# Shaping a nanobody against a TfoX domain

Our target is a TfoX N-terminal domain-containing protein from Nocardioidaceae.

Target sequence: MAYDVELADRIRDVLETTDDLDVPSEVVEKQMFGGLGFLVGGHMAVAAGSRGDLMVRVDPDRAPELLALAHVEPMVMSGRPAEGWLRVAAEGCLEVDDLRRWVEVGLERVRQLPPKPGKG

Starting nanobody, numbered sequentially along the chain: QVQLVESGGGSVQAGGSLRLSCAASGRTSSLYIVAWFRQAPGKERENVAVIDWGGGGTYYAESVKGRFTISRDNAKNTVYLQMNSLKPEDTAVYYCAASDKNIFPFVLEDDYDYWGQGTQVTVSS

Co-folded model of the target and the binder:
């Protein structure tokens, strides 16, 4: 189980240098199956995949319009789509401005989410 | 709603094996995913292994890969965790957890709605 270390470093740079978003100073990284996730406020916003691909959390209602963009495909786990998640191929993340835009999409989505609802 | 009951915990010497069971009852046809978590004293609960209830796949934490196997017996609505080559650092309370939602990423405990009571595993050197 591996993730693209260079992509992870690039995500860290974006999170530290983005001046267009209110990024919390306490981003938490969590290793996951097939990637390294970046959590903000307890919600995973993006994850670095193993082949330079980026997993991005999105508003499910906006997913159809984002899926129309080049290099974007549904996030599929165990043969089933993960609602509210997209995969951006490495080709869609090569330029820093493209990567920044995708990271910002993930951040915007998690800012819409309440603190994780009480369990029970 | 779903109820989960773990069993099979105990004490074993390092290098030994144990098999944990998680018996599911209730509306088990609604489940999407079942996982094992563990919590060592003074540590946060961590995901150990995951199985897709529909038979799509299994996933393992790096620390247990190659040593632990998660499996399921559909006829008994039971999920197993076969733990081989046990190490003292595997000592923890092991919990079975499940969700009836298609969750991602399924390594976060907050995403699981159903939990068992836990079963203690102790591995002595």
């Amino acid at each position: 189980m591996a993730y693209d270390v260079e992509l992870a470093d690039r995500i860290r740079d974006v999170l530290e240098t983005t001046d267009d978003l209110d990024v919390p100073s306490e981003v938490v990284e969590k290793q996951m199956f097939g990637g390294l996730g970046f959590l903000v406020g307890g919600h995973m916003a993006v994850a670095a995949g193993s082949r330079g691909d980026l997993m991005v959390r999105v508003d499910p209602d906006r997913a159809p319009e984002l899926l129309a963009l080049a290099h974007v495909e549904p996030m599929v786990m165990s043969g089933r789509p993960a609602e509210g998640w997209l995969r951006v191929a490495a080709e869609g993340c090569l330029e820093v401005d493209d990567l920044r835009r995708w990271v910002e999409v993930g951040l915007e989505r998690v800012r819409q989410l309440p603190p994780k609802p009480g369990k029970g | 709603q779903v109820q989960l009951v773990e069993s099979g915990g105990g004490s074993v010497q390092a290098g030994g094996s144990l098999r944990l069971s998680c018996a599911a009852s209730g509306r088990t046809s609604s489940l999407y995913i079942v996982a094992w978590f563990r919590q060592a004293p003074g540590k946060e609960r961590e995901n150990v292994a995951v199985i897709d209830w529909g038979g799509g796949g299994t996933y393992y934490a790096e620390s247990v890969k190659g040593r632990f196997t998660i499996s399921r017996d559909n006829a008994k609505n039971t999920v197993y965790l076969q733990m081989n080559s046990l190490k003292p650092e595997d000592t923890a309370v092991y919990y079975c957890a499940a969700s009836d939602k298609n969750i991602f990423p399924f390594v976060l405990e907050d995403d699981y709605d159903y939990w068992g009571q836990g079963t203690q595993v102790t591995v002595s050197s």

Every structure and binding effect we discuss is computed, and none is measured.

## Round 1: L108G

In the L108G variant, predicted recognition of the target is poorer. Leu108, in the binder's CDR3, rests against Lys30 on a target strand. With glycine, the model finds no reliable placement for the nanobody. Leucine probably earns its place by covering the greasy stem of that lysine, so the starting design remains our baseline.

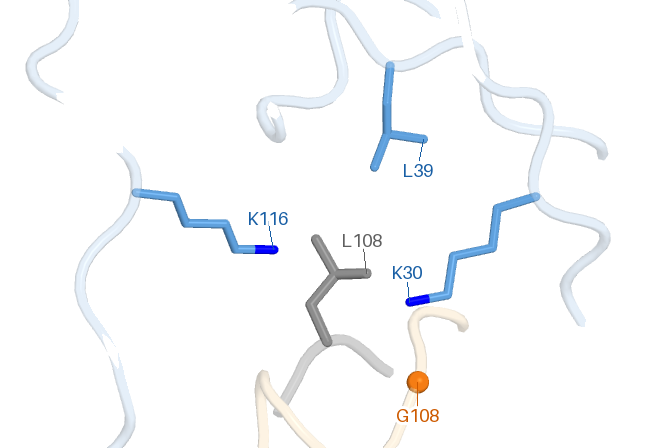
L108G beside target Lys30, Leu39 and Lys116, with the old side chain gray, the new one orange and target residues blue. In every panel, a dashed line is a polar contact in that particular model; the description keeps to bonds found in a majority of the models.

## Round 2: Y32F+F106Y+V107H

Scoring Y32F+F106Y+V107H against the target puts its predicted binding far below the baseline. In CDR1, binder Tyr32 lies against target Arg80. In CDR3, Phe106 meets target Phe33 and Met77, while Val107 meets target Lys30 and Phe33. The variant has no trustworthy pose. Polar groups may sit badly around the target's Phe33, but we cannot separate the three substitutions.

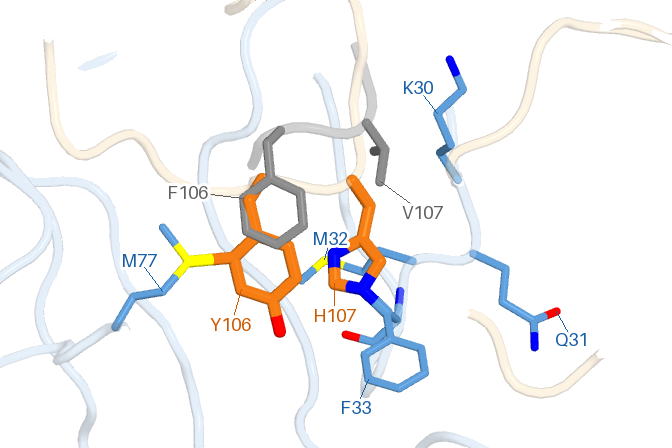
V107H and F106Y with target Lys30, Gln31, Met32, Phe33 and Met77.

## Round 3: G55N

With G55N, the modelled association with the target seems to improve. Gly55, in the binder's CDR2, has no lasting contact, and asparagine only grazes target Arg80. Elsewhere, binder Asp111 gains a salt bridge to target Lys116, while binder Phe106 loosens from target Phe33. These shifts do not clearly explain the gain. We carry G55N forward.

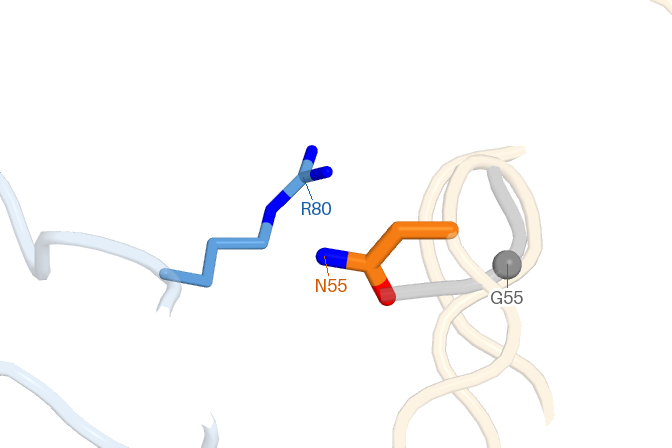
G55N near target Arg80, with the old binder overlaid on the new pose.

## Round 4: T58Q+Y59L+F104N

For T58Q+Y59L+F104N, the predicted outcome is a large loss of target engagement. In the binder's CDR2, Thr58 has no steady partner, but Tyr59 leans on target Phe33 and Met77. Phe104, in CDR3, nestles among target Met32, Met75, Met77, Ala82 and Trp85. The variant cannot be placed with confidence. A small amide in that oily pocket is a natural suspect, though a second ring also disappears.

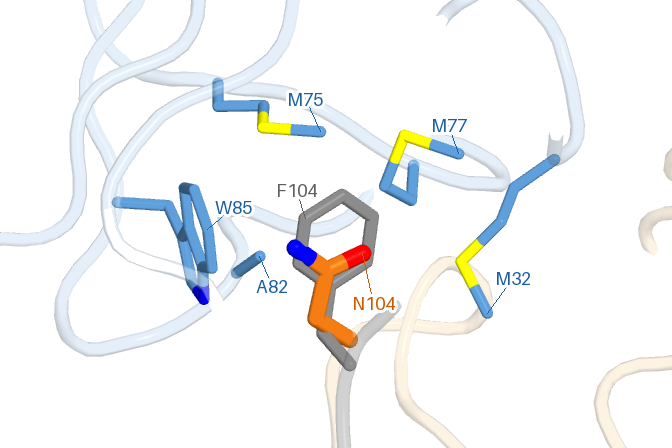
F104N among target Met32, Met75, Met77, Ala82 and Trp85.

## Round 5: Y32S+Y59T+L108I

In the Y32S+Y59T+L108I variant, the bond with the target is predicted to be much weaker than in the baseline. Binder Ser32 hardly reaches target Arg80, and binder Thr59 keeps target Phe33 but loses Met77. Binder Ile108 still meets target Lys30, trading Leu39 for Met44. Binder Val50 also leaves target Phe33. Shrinking two aromatic side chains plausibly leaves too little surface buried.

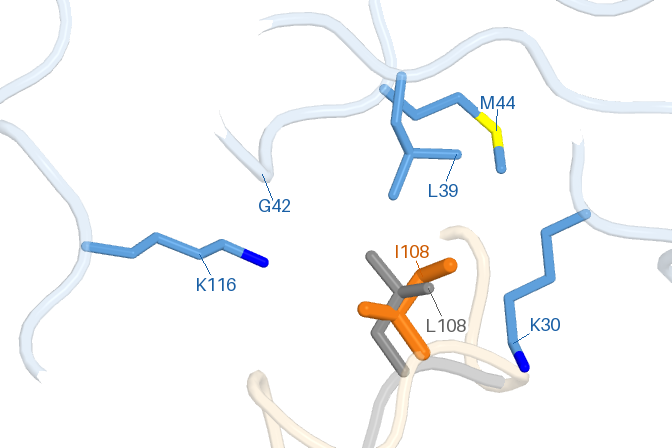
L108I with target Lys30, Leu39, Gly42, Met44 and Lys116.

## Round 6: N55I+N102S+P105K

The N55I+N102S+P105K variant is expected to recognize the target far more poorly. In the baseline, binder Asn55 skims target Arg80, and Asn102 in CDR3 skims target Pro81, Ala82 and Glu83. Binder Pro105 sits firmly against target Met32 and Met44. No dependable complex emerges for the variant. Lysine may be costly here, since it puts a charge by those methionines and removes proline's backbone restraint.

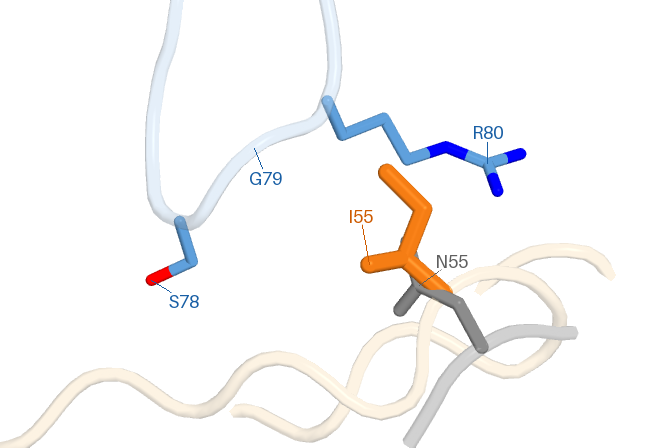
N55I near target Ser78, Gly79 and Arg80, with the variant overlaid on the earlier pose.

## Round 7: F104Y+F106G+D111E

F104Y+F106G+D111E ranks far below the baseline in predicted binding. Binder Tyr104 stays in the methionine pocket, exchanging target Ala82 for Met55. Binder Gly106 gives up a light touch on target Phe33, and binder Glu111 fails to keep the salt bridge to target Lys116. Binder Val50 and Tyr59 lose target Phe33 and Met77, respectively. With losses this scattered, we cannot single out the added hydroxyl.

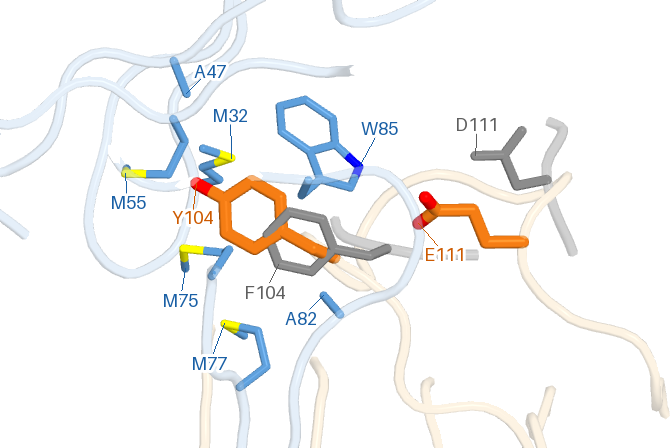
F104Y and D111E, shown with target Met32, Ala47, Met55, Met75, Met77, Ala82 and Trp85.

## Round 8: G54I

With G54I, the computed association seems to deteriorate. Binder Gly54, in CDR2, has no stable contact, whereas isoleucine reaches target Arg80. Binder Phe106 also regains target Phe33, and binder Asp110 pairs with target Lys116. So the contacts do not account for the decline, and the baseline still carries only G55N.

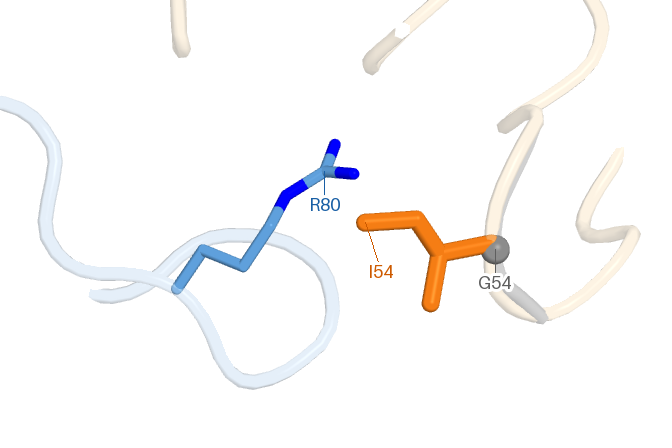
G54I beside target Arg80, with the old binder overlaid on the new pose.

## Round 9: Y32D+Y59F

The predicted outcome of Y32D+Y59F is an improvement in target engagement. Where binder Tyr32 simply lay against target Arg80, aspartate forms a salt bridge. Binder Phe59 keeps target Phe33 and Met77 and adds Ser78. Binder Ile33 and Phe106 also close in on the arginine, and Phe106 settles against target Phe33. Complementary charge and a preserved ring both make chemical sense, and both substitutions join the baseline.

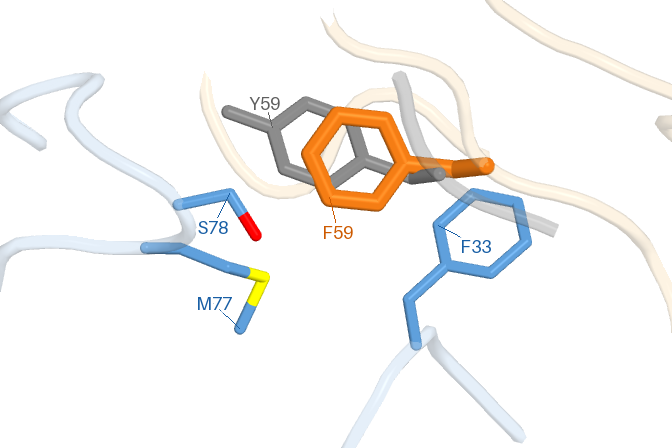
Y59F with target Phe33, Met77 and Ser78.

## Round 10: K101R+N102F+F106W

In the K101R+N102F+F106W variant, the modelled bond is about as strong as in the baseline. Within CDR3, Arg101 loses lysine's faint touch on target Arg80. Binder Phe102 trades a hydrogen bond to the target's Pro81 backbone for nonpolar contact with Met77, Arg80 and Ala82. Binder Trp106 keeps target Phe33 and swaps Arg80 for Met77 and Ser78.

Binder Asp52 and Asn55 gain hydrogen bonds to target Ser78, but binder Asp111 loses its salt bridge. Gains and losses may cancel, and we keep the baseline.

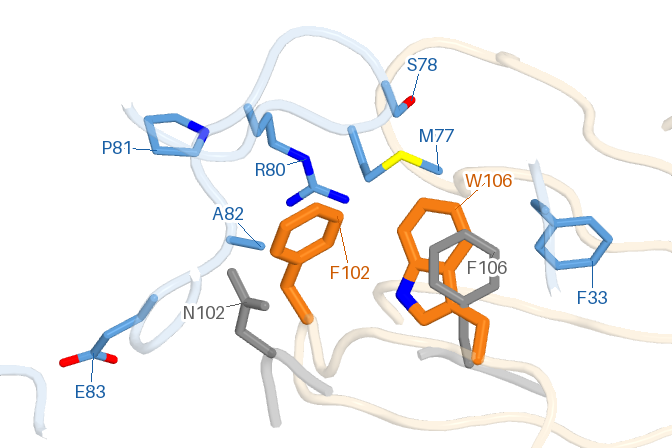
N102F and F106W with target Phe33, Met77, Ser78 and Arg80 through Glu83.

## Round 11: F59Q+P105L+D111E

In the F59Q+P105L+D111E variant, predicted recognition is much poorer. These substitutions remove the binder's ring beside target Phe33 and Met77, replace the proline against target Met32 and Met44, and lengthen the acid paired with target Lys116. The model offers no convincing pose, so we can only suspect that disturbing two hydrophobic contacts is too much.

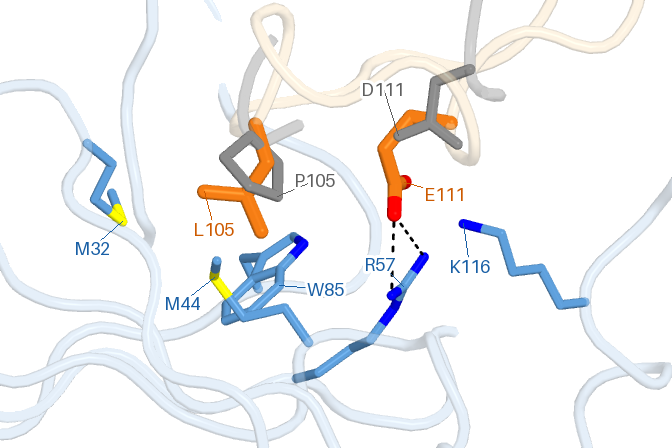
P105L and D111E with target Met32, Met44, Arg57, Trp85 and Lys116.

## Round 12: D32H

Scoring D32H places its predicted binding below the baseline. Binder His32 still touches target Arg80, but the salt bridge is gone. Meanwhile, target Lys116 merely switches partners, from binder Asp111 to Asp110. Because this substitution stands alone, it is good evidence that negative charge helps at binder position 32.

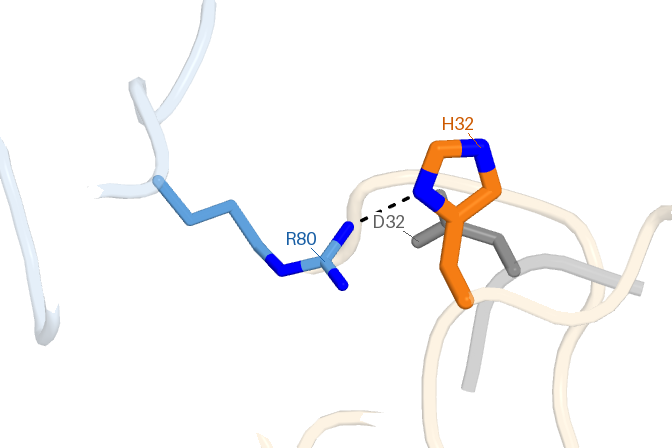
D32H beside target Arg80.

## Round 13: D32Q+I103R

With D32Q+I103R, the modelled association seems to deteriorate sharply. Binder Gln32 offers target Arg80 a hydrogen bond in place of the salt bridge. In CDR3, Ile103 brushes that arginine, whereas Arg103 finds no steady partner. Binder Phe59 also loses target Met77 and Ser78, although binder Phe104, Phe106 and Asp110 gain contacts. Removing an acid and adding a base near the target's arginine probably works against the design.

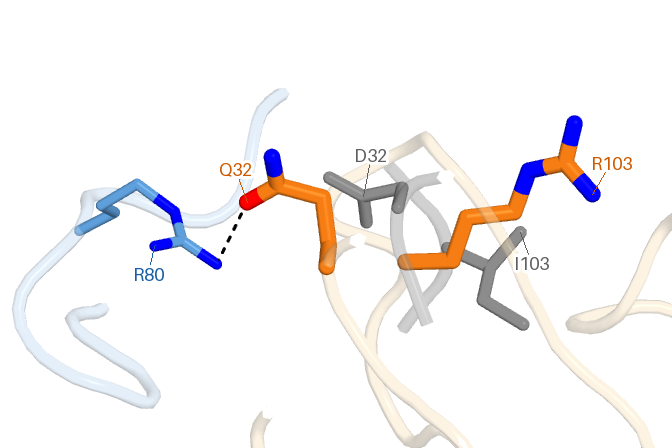
D32Q and I103R near target Arg80.

## Round 14: G54I+G57S+N102F

For G54I+G57S+N102F, the computed outcome is better target engagement. In CDR2, two glycines without steady contacts become Ile54, against target Arg80, and Ser57, just reaching target Ser78. Binder Phe102 again gives up the backbone hydrogen bond to cover target Met77, Arg80 and Ala82. Binder Asp52 gains a hydrogen bond to target Ser78, while binder Ile33 and Phe106 leave the arginine, Phe106 picking up Met77.

Remember that G54I alone was predicted to hurt, and N102F belonged to a neutral combination. Context appears to matter, and all three substitutions go forward together.

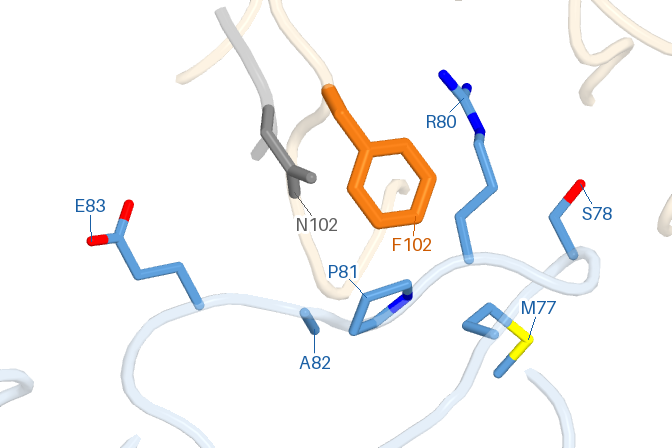
N102F with target Met77, Ser78 and Arg80 through Glu83.

## Round 15: F104M+P105L

In the F104M+P105L variant, the bond is predicted to be far weaker than in the baseline. Binder Met104 keeps target Met75 and Trp85 and finds Met55, but loses Met32, Met77 and Ala82. Binder Leu105 abandons target Met32 and Met44 for Met77. Binder Phe59 and Leu108 lose contacts too. Both replacements are hydrophobic, which suggests that this pocket also needs shape and rigidity.

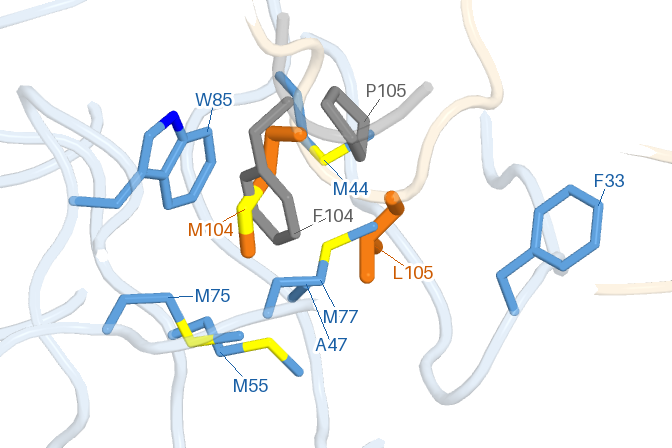
F104M and P105L with target Phe33, Met44, Ala47, Met55, Met75, Met77 and Trp85.

## Round 16: F102Y+L108I

The F102Y+L108I variant is predicted to recognize the target less well. Binder Tyr102 adds hydrogen bonds to target Ser78 and the Arg80 backbone, but loses Met77. Binder Ile108 meets target Lys30 just as leucine does. The polar gains may not repay the lost methionine contact, although isoleucine could share the blame. The baseline stands.

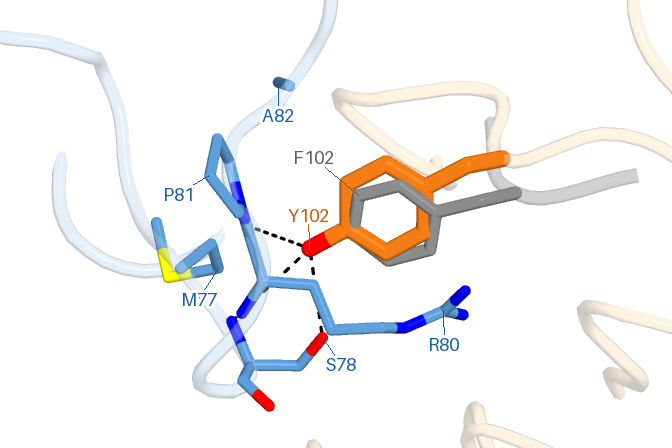
F102Y with target Met77, Ser78, Arg80, Pro81 and Ala82.

## What this target asks of a binder

Our best design comes from round 14 and carries Y32D+G54I+G55N+G57S+Y59F+N102F. Its modelled interface is confident, and its predicted binding is far better than at the start.

Final sequence: QVQLVESGGGSVQAGGSLRLSCAASGRTSSLDIVAWFRQAPGKERENVAVIDWINGSTFYAESVKGRFTISRDNAKNTVYLQMNSLKPEDTAVYYCAASDKFIFPFVLEDDYDYWGQGTQVTVSS

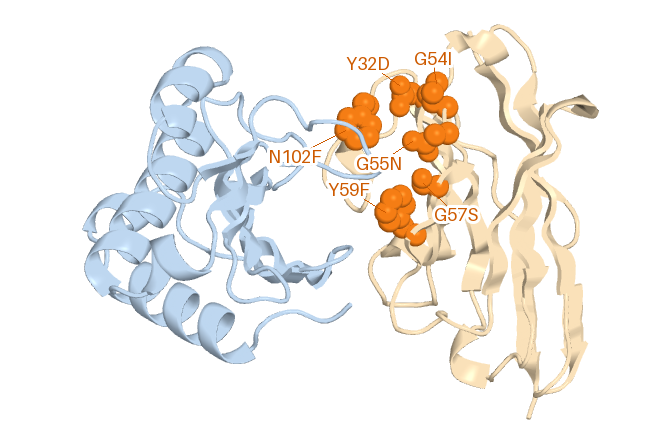
The final complex, with the target pale blue, the binder pale orange and side chains changed from the start as orange spheres.

The predictions favor a well-fitted hydrophobic core. Binder Phe104 fills the methionine-rich pocket by target Trp85, and binder Pro105 covers target Met32 and Met44. Binder Val50, Phe59, Phe106 and Val107 gather around target Phe33, while binder Leu108 and Asp110 meet target Lys30 and Lys116, respectively.

On the target loop bearing Arg80, they favor acids at binder positions 32 and 52 for salt bridges, and Asp52 and Asn55 for hydrogen bonds to target Ser78. Binder Ile54 and Phe102 add nonpolar cover, though their benefit appears only in combination.

They argue against neutralizing binder Asp32, stripping the side chain from Leu108, removing the ring at position 59, or replacing Phe104 and Pro105, although the evidence for those last three positions comes from combined substitutions. Extra contacts alone do not ensure better predicted binding.